Side-chain swaps in a minibinder against a RimI-like acetylase

Target, the ribosomal protein S18 acetylase RimI-like enzyme from Pseudomonadota: MTDLARPYRDTDREDCLRLFDSNSPTYFDQTERPDYEAFLDDGWPYQVIERDGRVVACGGHAIEPDGSASLCWGMVDGSLHRQGVGDALTRARIVAARAAGAKAIRLDTSQLTTGFYERYGFVVQSVIPNGYAPGKDRCEMRLEL

Starting minibinder, 63 residues: MYFRFGDRISRREVVEAIKRFAERGEEVEDPELRAYVIVYLKHRAEKGKNQEYFKEVLERFLQ

Structure prediction before any mutation:
Amino acid sequence: MTDLARPYRDTDREDCLRLFDSNSPTYFDQTERPDYEAFLDDGWPYQVIERDGRVVACGGHAIEPDGSASLCWGMVDGSLHRQGVGDALTRARIVAARAAGAKAIRLDTSQLTTGFYERYGFVVQSVIPNGYAPGKDRCEMRLEL
Amino acid sequence: MYFRFGDRISRREVVEAIKRFAERGEEVEDPELRAYVIVYLKHRAEKGKNQEYFKEVLERFLQ
């Protein structure tokens, strides 16, 4: 109802870093933090969802040389899982990637979340067992647009 | 919901290749990496911080 994505602004940086930290170590390793900081500074397409004046979700995409988009740096406040915020973020990123002219959308995620993305038509393309950590597979998924 | 940077060639590889080119003149020979470098430079030349620097690097890179 009120979960609308909007473009990231530089003033969102600290909130997004807090989301990154709250999603670590479960979903992101702290060794990735410098990469995320650089991503936020590089001007890549990124969107946020606010609730009560705070950023509670963020996520972006990047266009690949083959014309596909990669979804990247998607995060949801852990206390808000299963409250529709993830759906709102995903739909907004698909719309943005399509508007950017992407022929397909690609993402990498763990086996724990492939079911969520399958609801949007993403199909698992490959699995690297333990690709993120022992017990956490790296699953590549793709949605044709 | 949660995922890492998902491109086939990592951004770290791209950034390092650009640094080697810009600082040491090292050409990017791998065609796939070269394609990613060009996409990255075009984006940074248009968006984000340090646009003028990346415009200059892009111009040199495409020569």

The binder's N-terminal loop lay along target strands bearing Leu71, Cys72 and Glu64, beside a loop containing Trp73 and Gly74. Its first two helices faced the target's acidic Asp35 and Asp42, along with Trp44 and Pro65. All structures and binding effects here were computed, and experiments would be needed to confirm them. Each mutant was compared with the parent, meaning the best design up to that point.

1. Y2F/Y40R was a poorer predicted binder. Binder Tyr2 had hydrogen-bonded to target His81 and the Val76 backbone, while Tyr40, in the second helix, had rested against target Trp44. The mutant could not be placed reliably, so its contacts were unknown, and neither swap could be blamed alone.

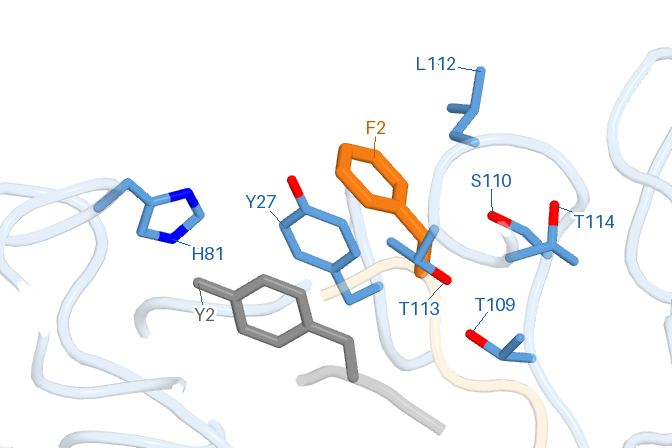
Y2F laid onto the parent's pose near target Tyr27, His81 and Thr109, with the old side chain gray, the new one orange and target residues blue. Here and below, any dashes link polar atoms that lie close in one sampled model; only those that persist from model to model count as bonds in the text.

2. F3L/R4W left predicted affinity about the same. Binder Phe3 had touched target Leu71, Cys72 and Arg93, and Arg4 had formed a salt bridge with Glu32. In the mutant, Leu3 found no stable partner and Trp4 lay against target Trp44 and Ala62. The pose had shifted, so this said little about either original pocket. The parent was kept.

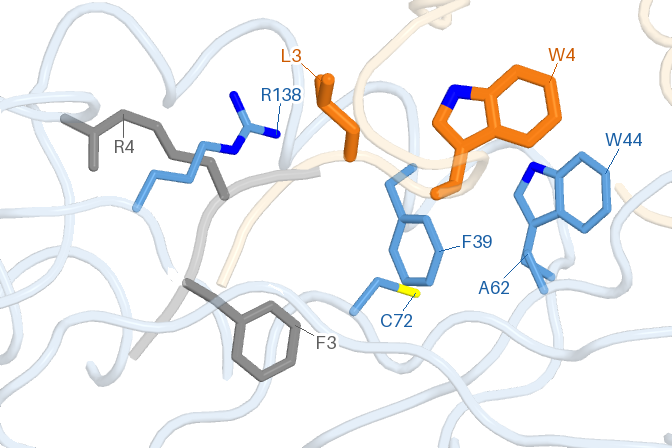
F3L/R4W, with the old binder laid onto the new pose near target Phe39, Trp44 and Ala62.

3. D7W increased predicted affinity greatly and became the parent. Asp7, in the binder's loop, had put a negative charge close to target Glu64. Tryptophan instead packed against Trp44, Ala62, Ile63 and Glu64 and hydrogen-bonded to the Ile63 backbone. The swap probably both relieved repulsion and covered a partly nonpolar surface. Binder Arg4 also gained a backbone hydrogen bond with target Trp73.

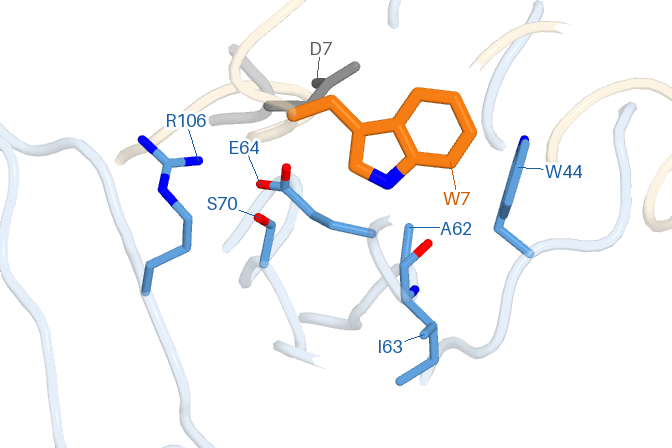
D7W beside target Trp44, Ala62, Ile63 and Glu64.

4. F3Y was predicted to bind more tightly and was carried forward. Like phenylalanine, tyrosine touched target Leu71, Cys72 and Tyr117, but it traded Arg93 and Asp108 for packing against Trp73 and Gly74. A backbone hydrogen bond to Gly74 joined the one to Trp73. The added hydroxyl had no evident partner, so the benefit may have come from how the loop settled.

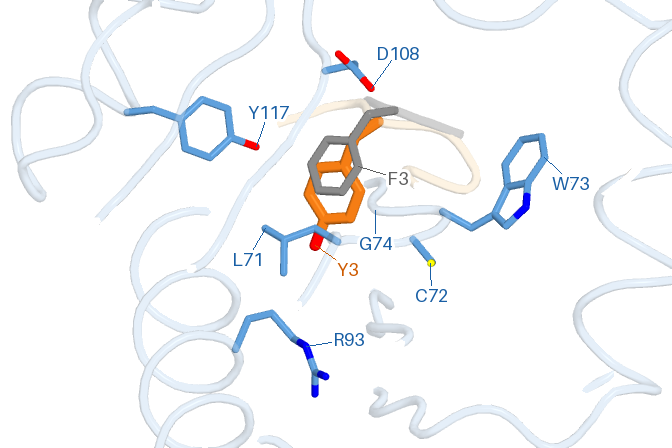
F3Y among target Leu71, Cys72, Trp73, Gly74 and Tyr117.

5. With Y3H, predicted affinity decreased. Histidine kept the tyrosine's packing partners and backbone bonds, and added hydrogen bonds to target Tyr117 and the Gly74 backbone. The contacts did not explain the loss, a reminder that extra hydrogen bonds need not improve a design.

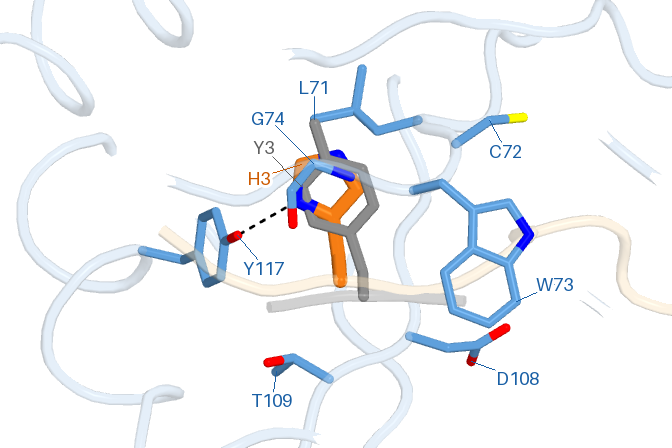
Y3H near target Trp73, Gly74 and Tyr117.

6. H43M made little difference to predicted binding and was not adopted. His43, in the binder's second helix, had hydrogen-bonded to the target backbone from Asp42 to Trp44. Methionine kept only the packing against Trp44, while binder Arg44 picked up a bond to the Asp42 backbone. The histidine's polar contacts appeared replaceable.

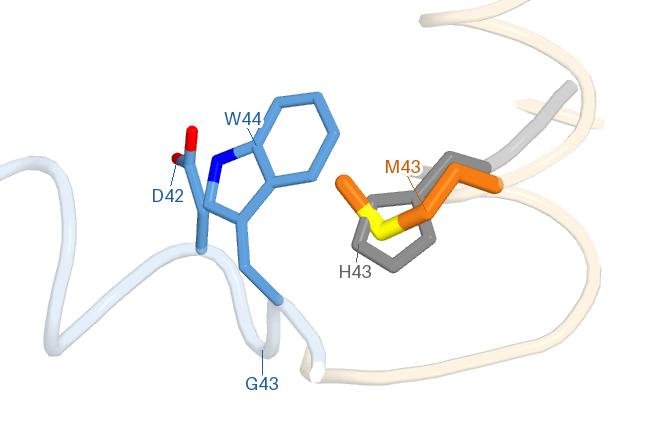
H43M beside target Asp42, Gly43 and Trp44.

7. R11Y/Y40L was less likely to bind, by the model. In the binder's first helix, Tyr11 replaced arginine's salt bridge to target Asp42 with hydrogen bonds to Asp42 and Trp44. Leu40 only grazed those two residues, whereas Tyr40 had packed against both and hydrogen-bonded to Asp42. Losing either the charge pair or the ring could have mattered.

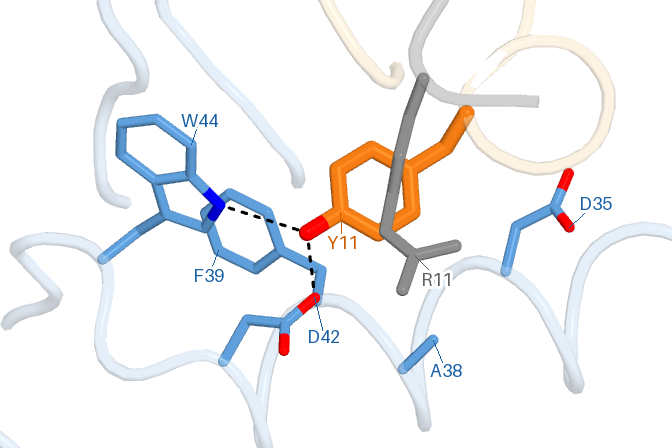
The R11Y swap near target Ala38, Phe39, Asp42 and Trp44.

8. Y36F/G48A was predicted to bind much more weakly. Phe36, in the second helix, still packed against target Glu64 and Pro65 but lacked the hydroxyl to bond with Glu64. In the loop after that helix, Ala48 lost glycine's faint contacts, and binder Lys49 let go of target Asp41. The missing hydroxyl or a loop that needed glycine's flexibility might have been responsible, but the swaps were not separated.

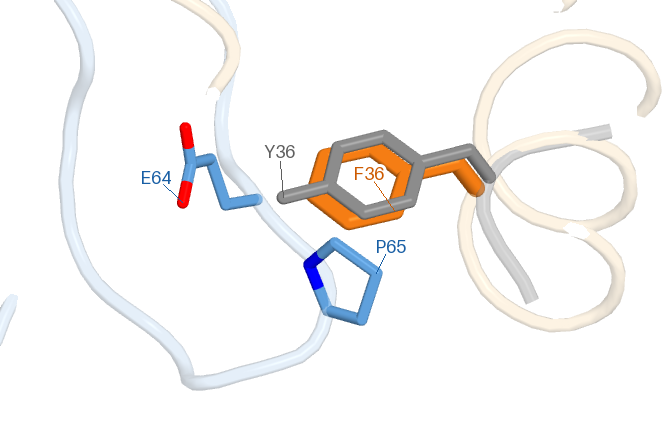
The Y36F swap beside target Glu64 and Pro65.

9. R4Y decreased predicted affinity. Tyrosine preserved the loop arginine's packing against target Phe28, Trp73 and Tyr132 and its hydrogen bonds to the target backbone. It touched Glu32 but could not form the salt bridge, suggesting that a positive charge was useful in this pose.

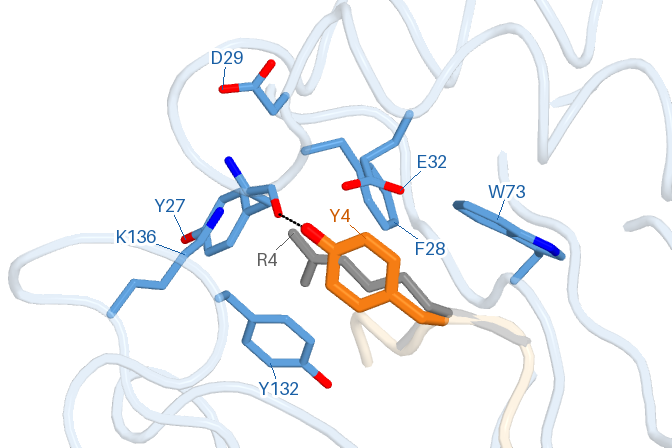
R4Y among target Phe28, Glu32, Trp73 and Tyr132.

10. R8M was a far poorer predicted binder. Arg8, in the binder's loop, had sat near target Arg106, and methionine kept that packing while removing the like charge. However, the backbone hydrogen bond from this position to target Glu64 disappeared, as did binder Tyr2's bond to Asn23. Arginine may have helped seat the loop among nearby acidic residues, outweighing any repulsion.

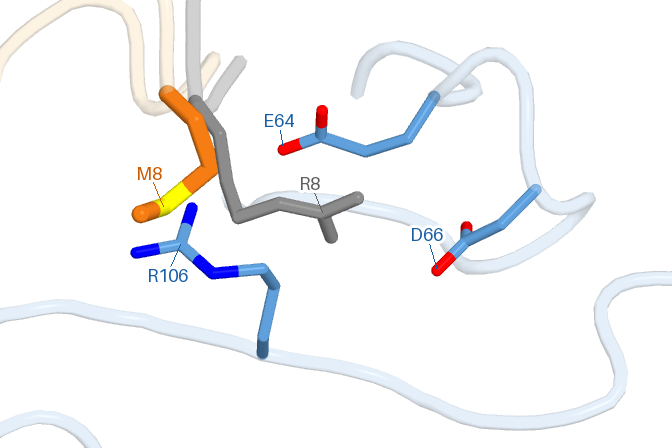
R8M near target Glu64, Asp66 and Arg106.

11. For Y3S/W7F, predicted affinity fell sharply. Ser3 hydrogen-bonded to the backbone of target Leu71 and Trp73 but lost the tyrosine's packing. Phe7 touched the same residues as tryptophan without its hydrogen bonds to the Ala62 and Ile63 backbone. This mutant alone could not show which loss mattered.

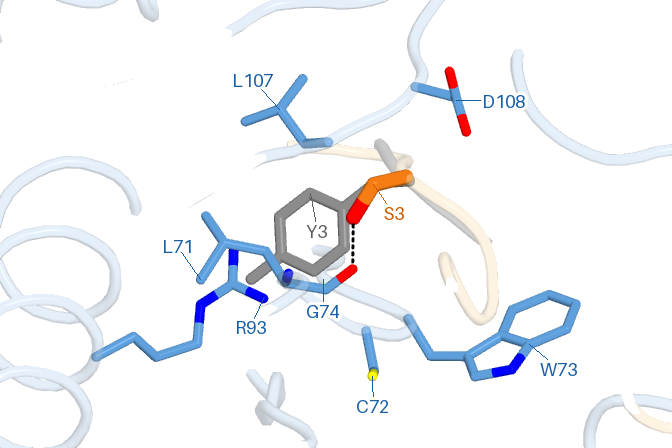
The Y3S swap near target Leu71, Cys72 and Trp73.

12. W7F by itself was also much less likely to bind, by the model. Phenylalanine reached target Trp44 and Ala62 but lost Ile63 and Glu64, and it had no ring NH to donate to the target backbone. This swap was thus enough for a large loss without serine at position 3. Tryptophan's size and hydrogen bonding probably counted, beyond simply removing the original aspartate.

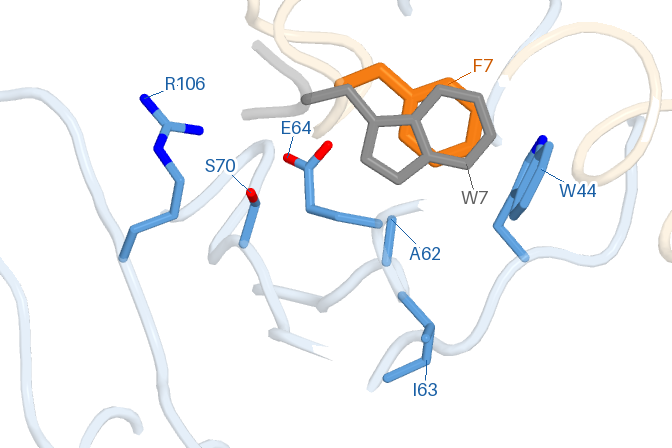
W7F beside target Trp44, Ala62, Ile63 and Glu64.

13. Y3G was predicted to bind about as well as the parent, which was retained. Glycine merely brushed the target around Trp73 and Gly74, losing the ring's packing. Binder Met1 and Tyr2 gained backbone hydrogen bonds to target Thr109 and Gly74, respectively, perhaps compensating. A ring at position 3 seemed dispensable.

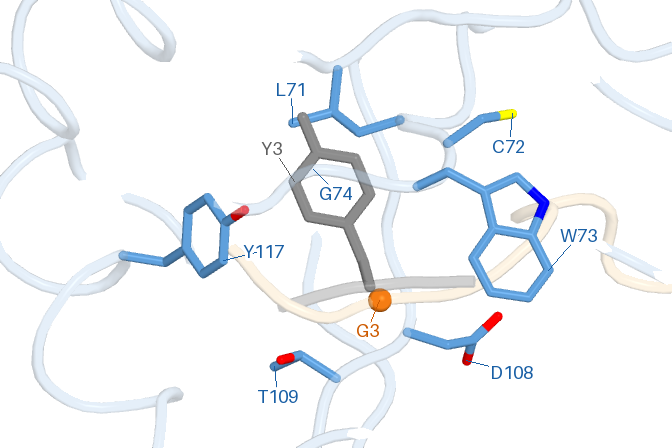
Y3G near target Trp73, Gly74, Thr109 and Tyr117.

14. Y3Q/F5W was a better predicted binder and became the parent. Gln3 gave up some packing but stayed against target Leu71 and Cys72, and its amide hydrogen-bonded to Arg93 and Tyr117. Trp5 kept phenylalanine's contacts with target Phe39, Trp44 and Ala62 while losing Cys72 and Trp73. A polar group for Arg93 and a broader ring on a nonpolar patch were both plausible benefits, but neither swap was tested alone.

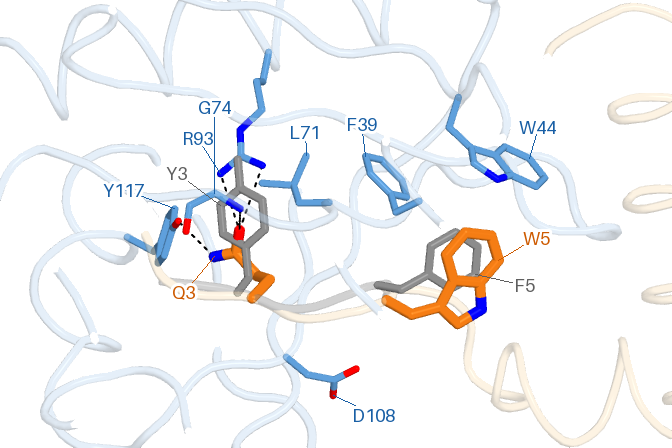
Y3Q/F5W with target Phe39, Trp44, Leu71, Arg93 and Tyr117.

15. Y40L was predicted to bind more weakly. Both tyrosine and leucine packed against target Trp44, and this parent already lacked the hydrogen bond from Tyr40 to target Asp42. A flat aromatic ring may have fitted the target's tryptophan better than a branched side chain. Binder Lys47 also lost contact with target Gly43.

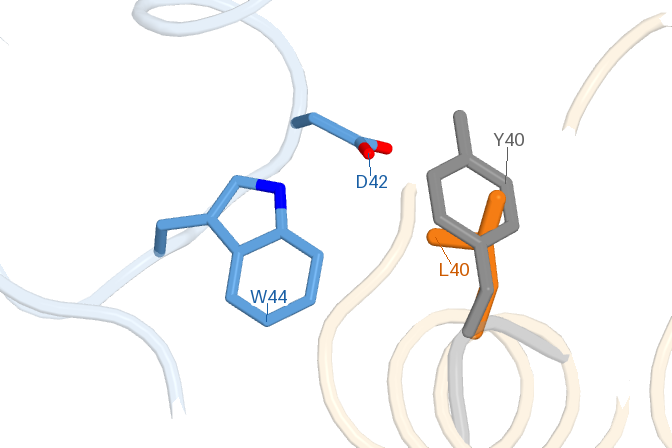
Y40L beside target Asp42 and Trp44.

16. A35N left predicted affinity essentially unchanged, and alanine stayed. Both side chains, in the binder's second helix, touched target Pro65. The added amide found no hydrogen-bond partner on the target and apparently offered nothing.

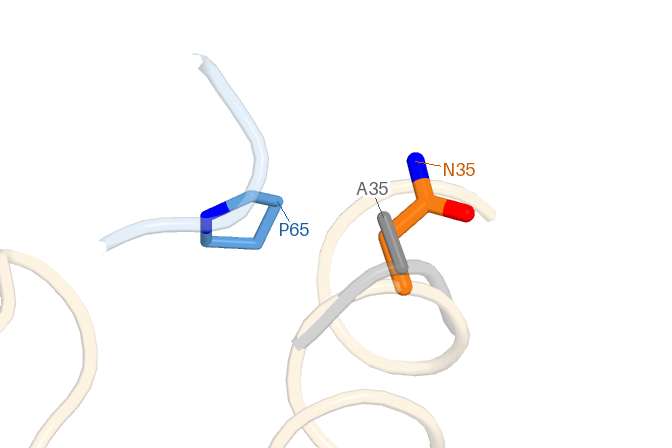
A35N beside target Pro65.

The best design was mutant 14, which carried F3Q/F5W/D7W relative to the start. It was a far better predicted binder than the starting design, with a confidently modelled interface.

Final sequence: MYQRWGWRISRREVVEAIKRFAERGEEVEDPELRAYVIVYLKHRAEKGKNQEYFKEVLERFLQ

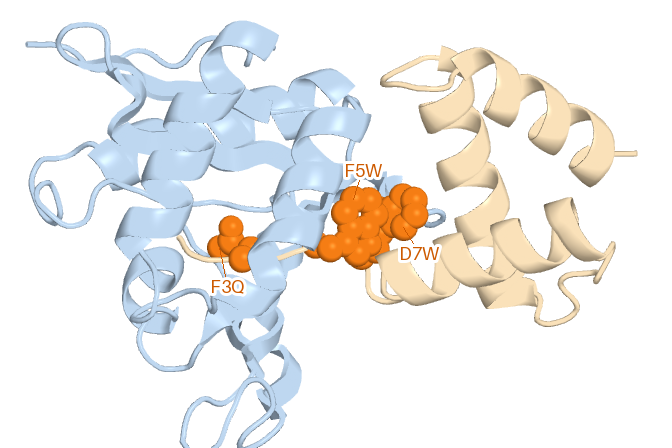
The final complex, with the target pale blue, the binder pale orange and side chains that differ from the start as orange spheres.

The predictions favored a binder whose N-terminal loop carried much of the interface. The clearest preference was for tryptophan at position 7, covering target Trp44 and Ala62 and bonding to the Ile63 backbone. Aspartate and phenylalanine were both much poorer there. Arginine was favored at position 4, facing target Glu32, and at position 8, which paired with Glu140 in the final model. Position 3 followed no simple size rule: tyrosine beat phenylalanine and histidine, yet glycine matched it. The best combination was glutamine there, reaching target Arg93 and Tyr117, with tryptophan at position 5.

On the second helix, the predictions favored tyrosine over leucine at position 40, against target Trp44, while positions 35 and 43 tolerated the swaps tried. Binder Tyr2, Arg11, Tyr36 and Gly48 were changed only in double mutants that fared worse, so keeping them was prudent, though their separate roles remained uncertain. The main things to avoid were an acidic side chain at position 7 near target Glu64, a smaller ring there, and neutral replacements for Arg4 or Arg8.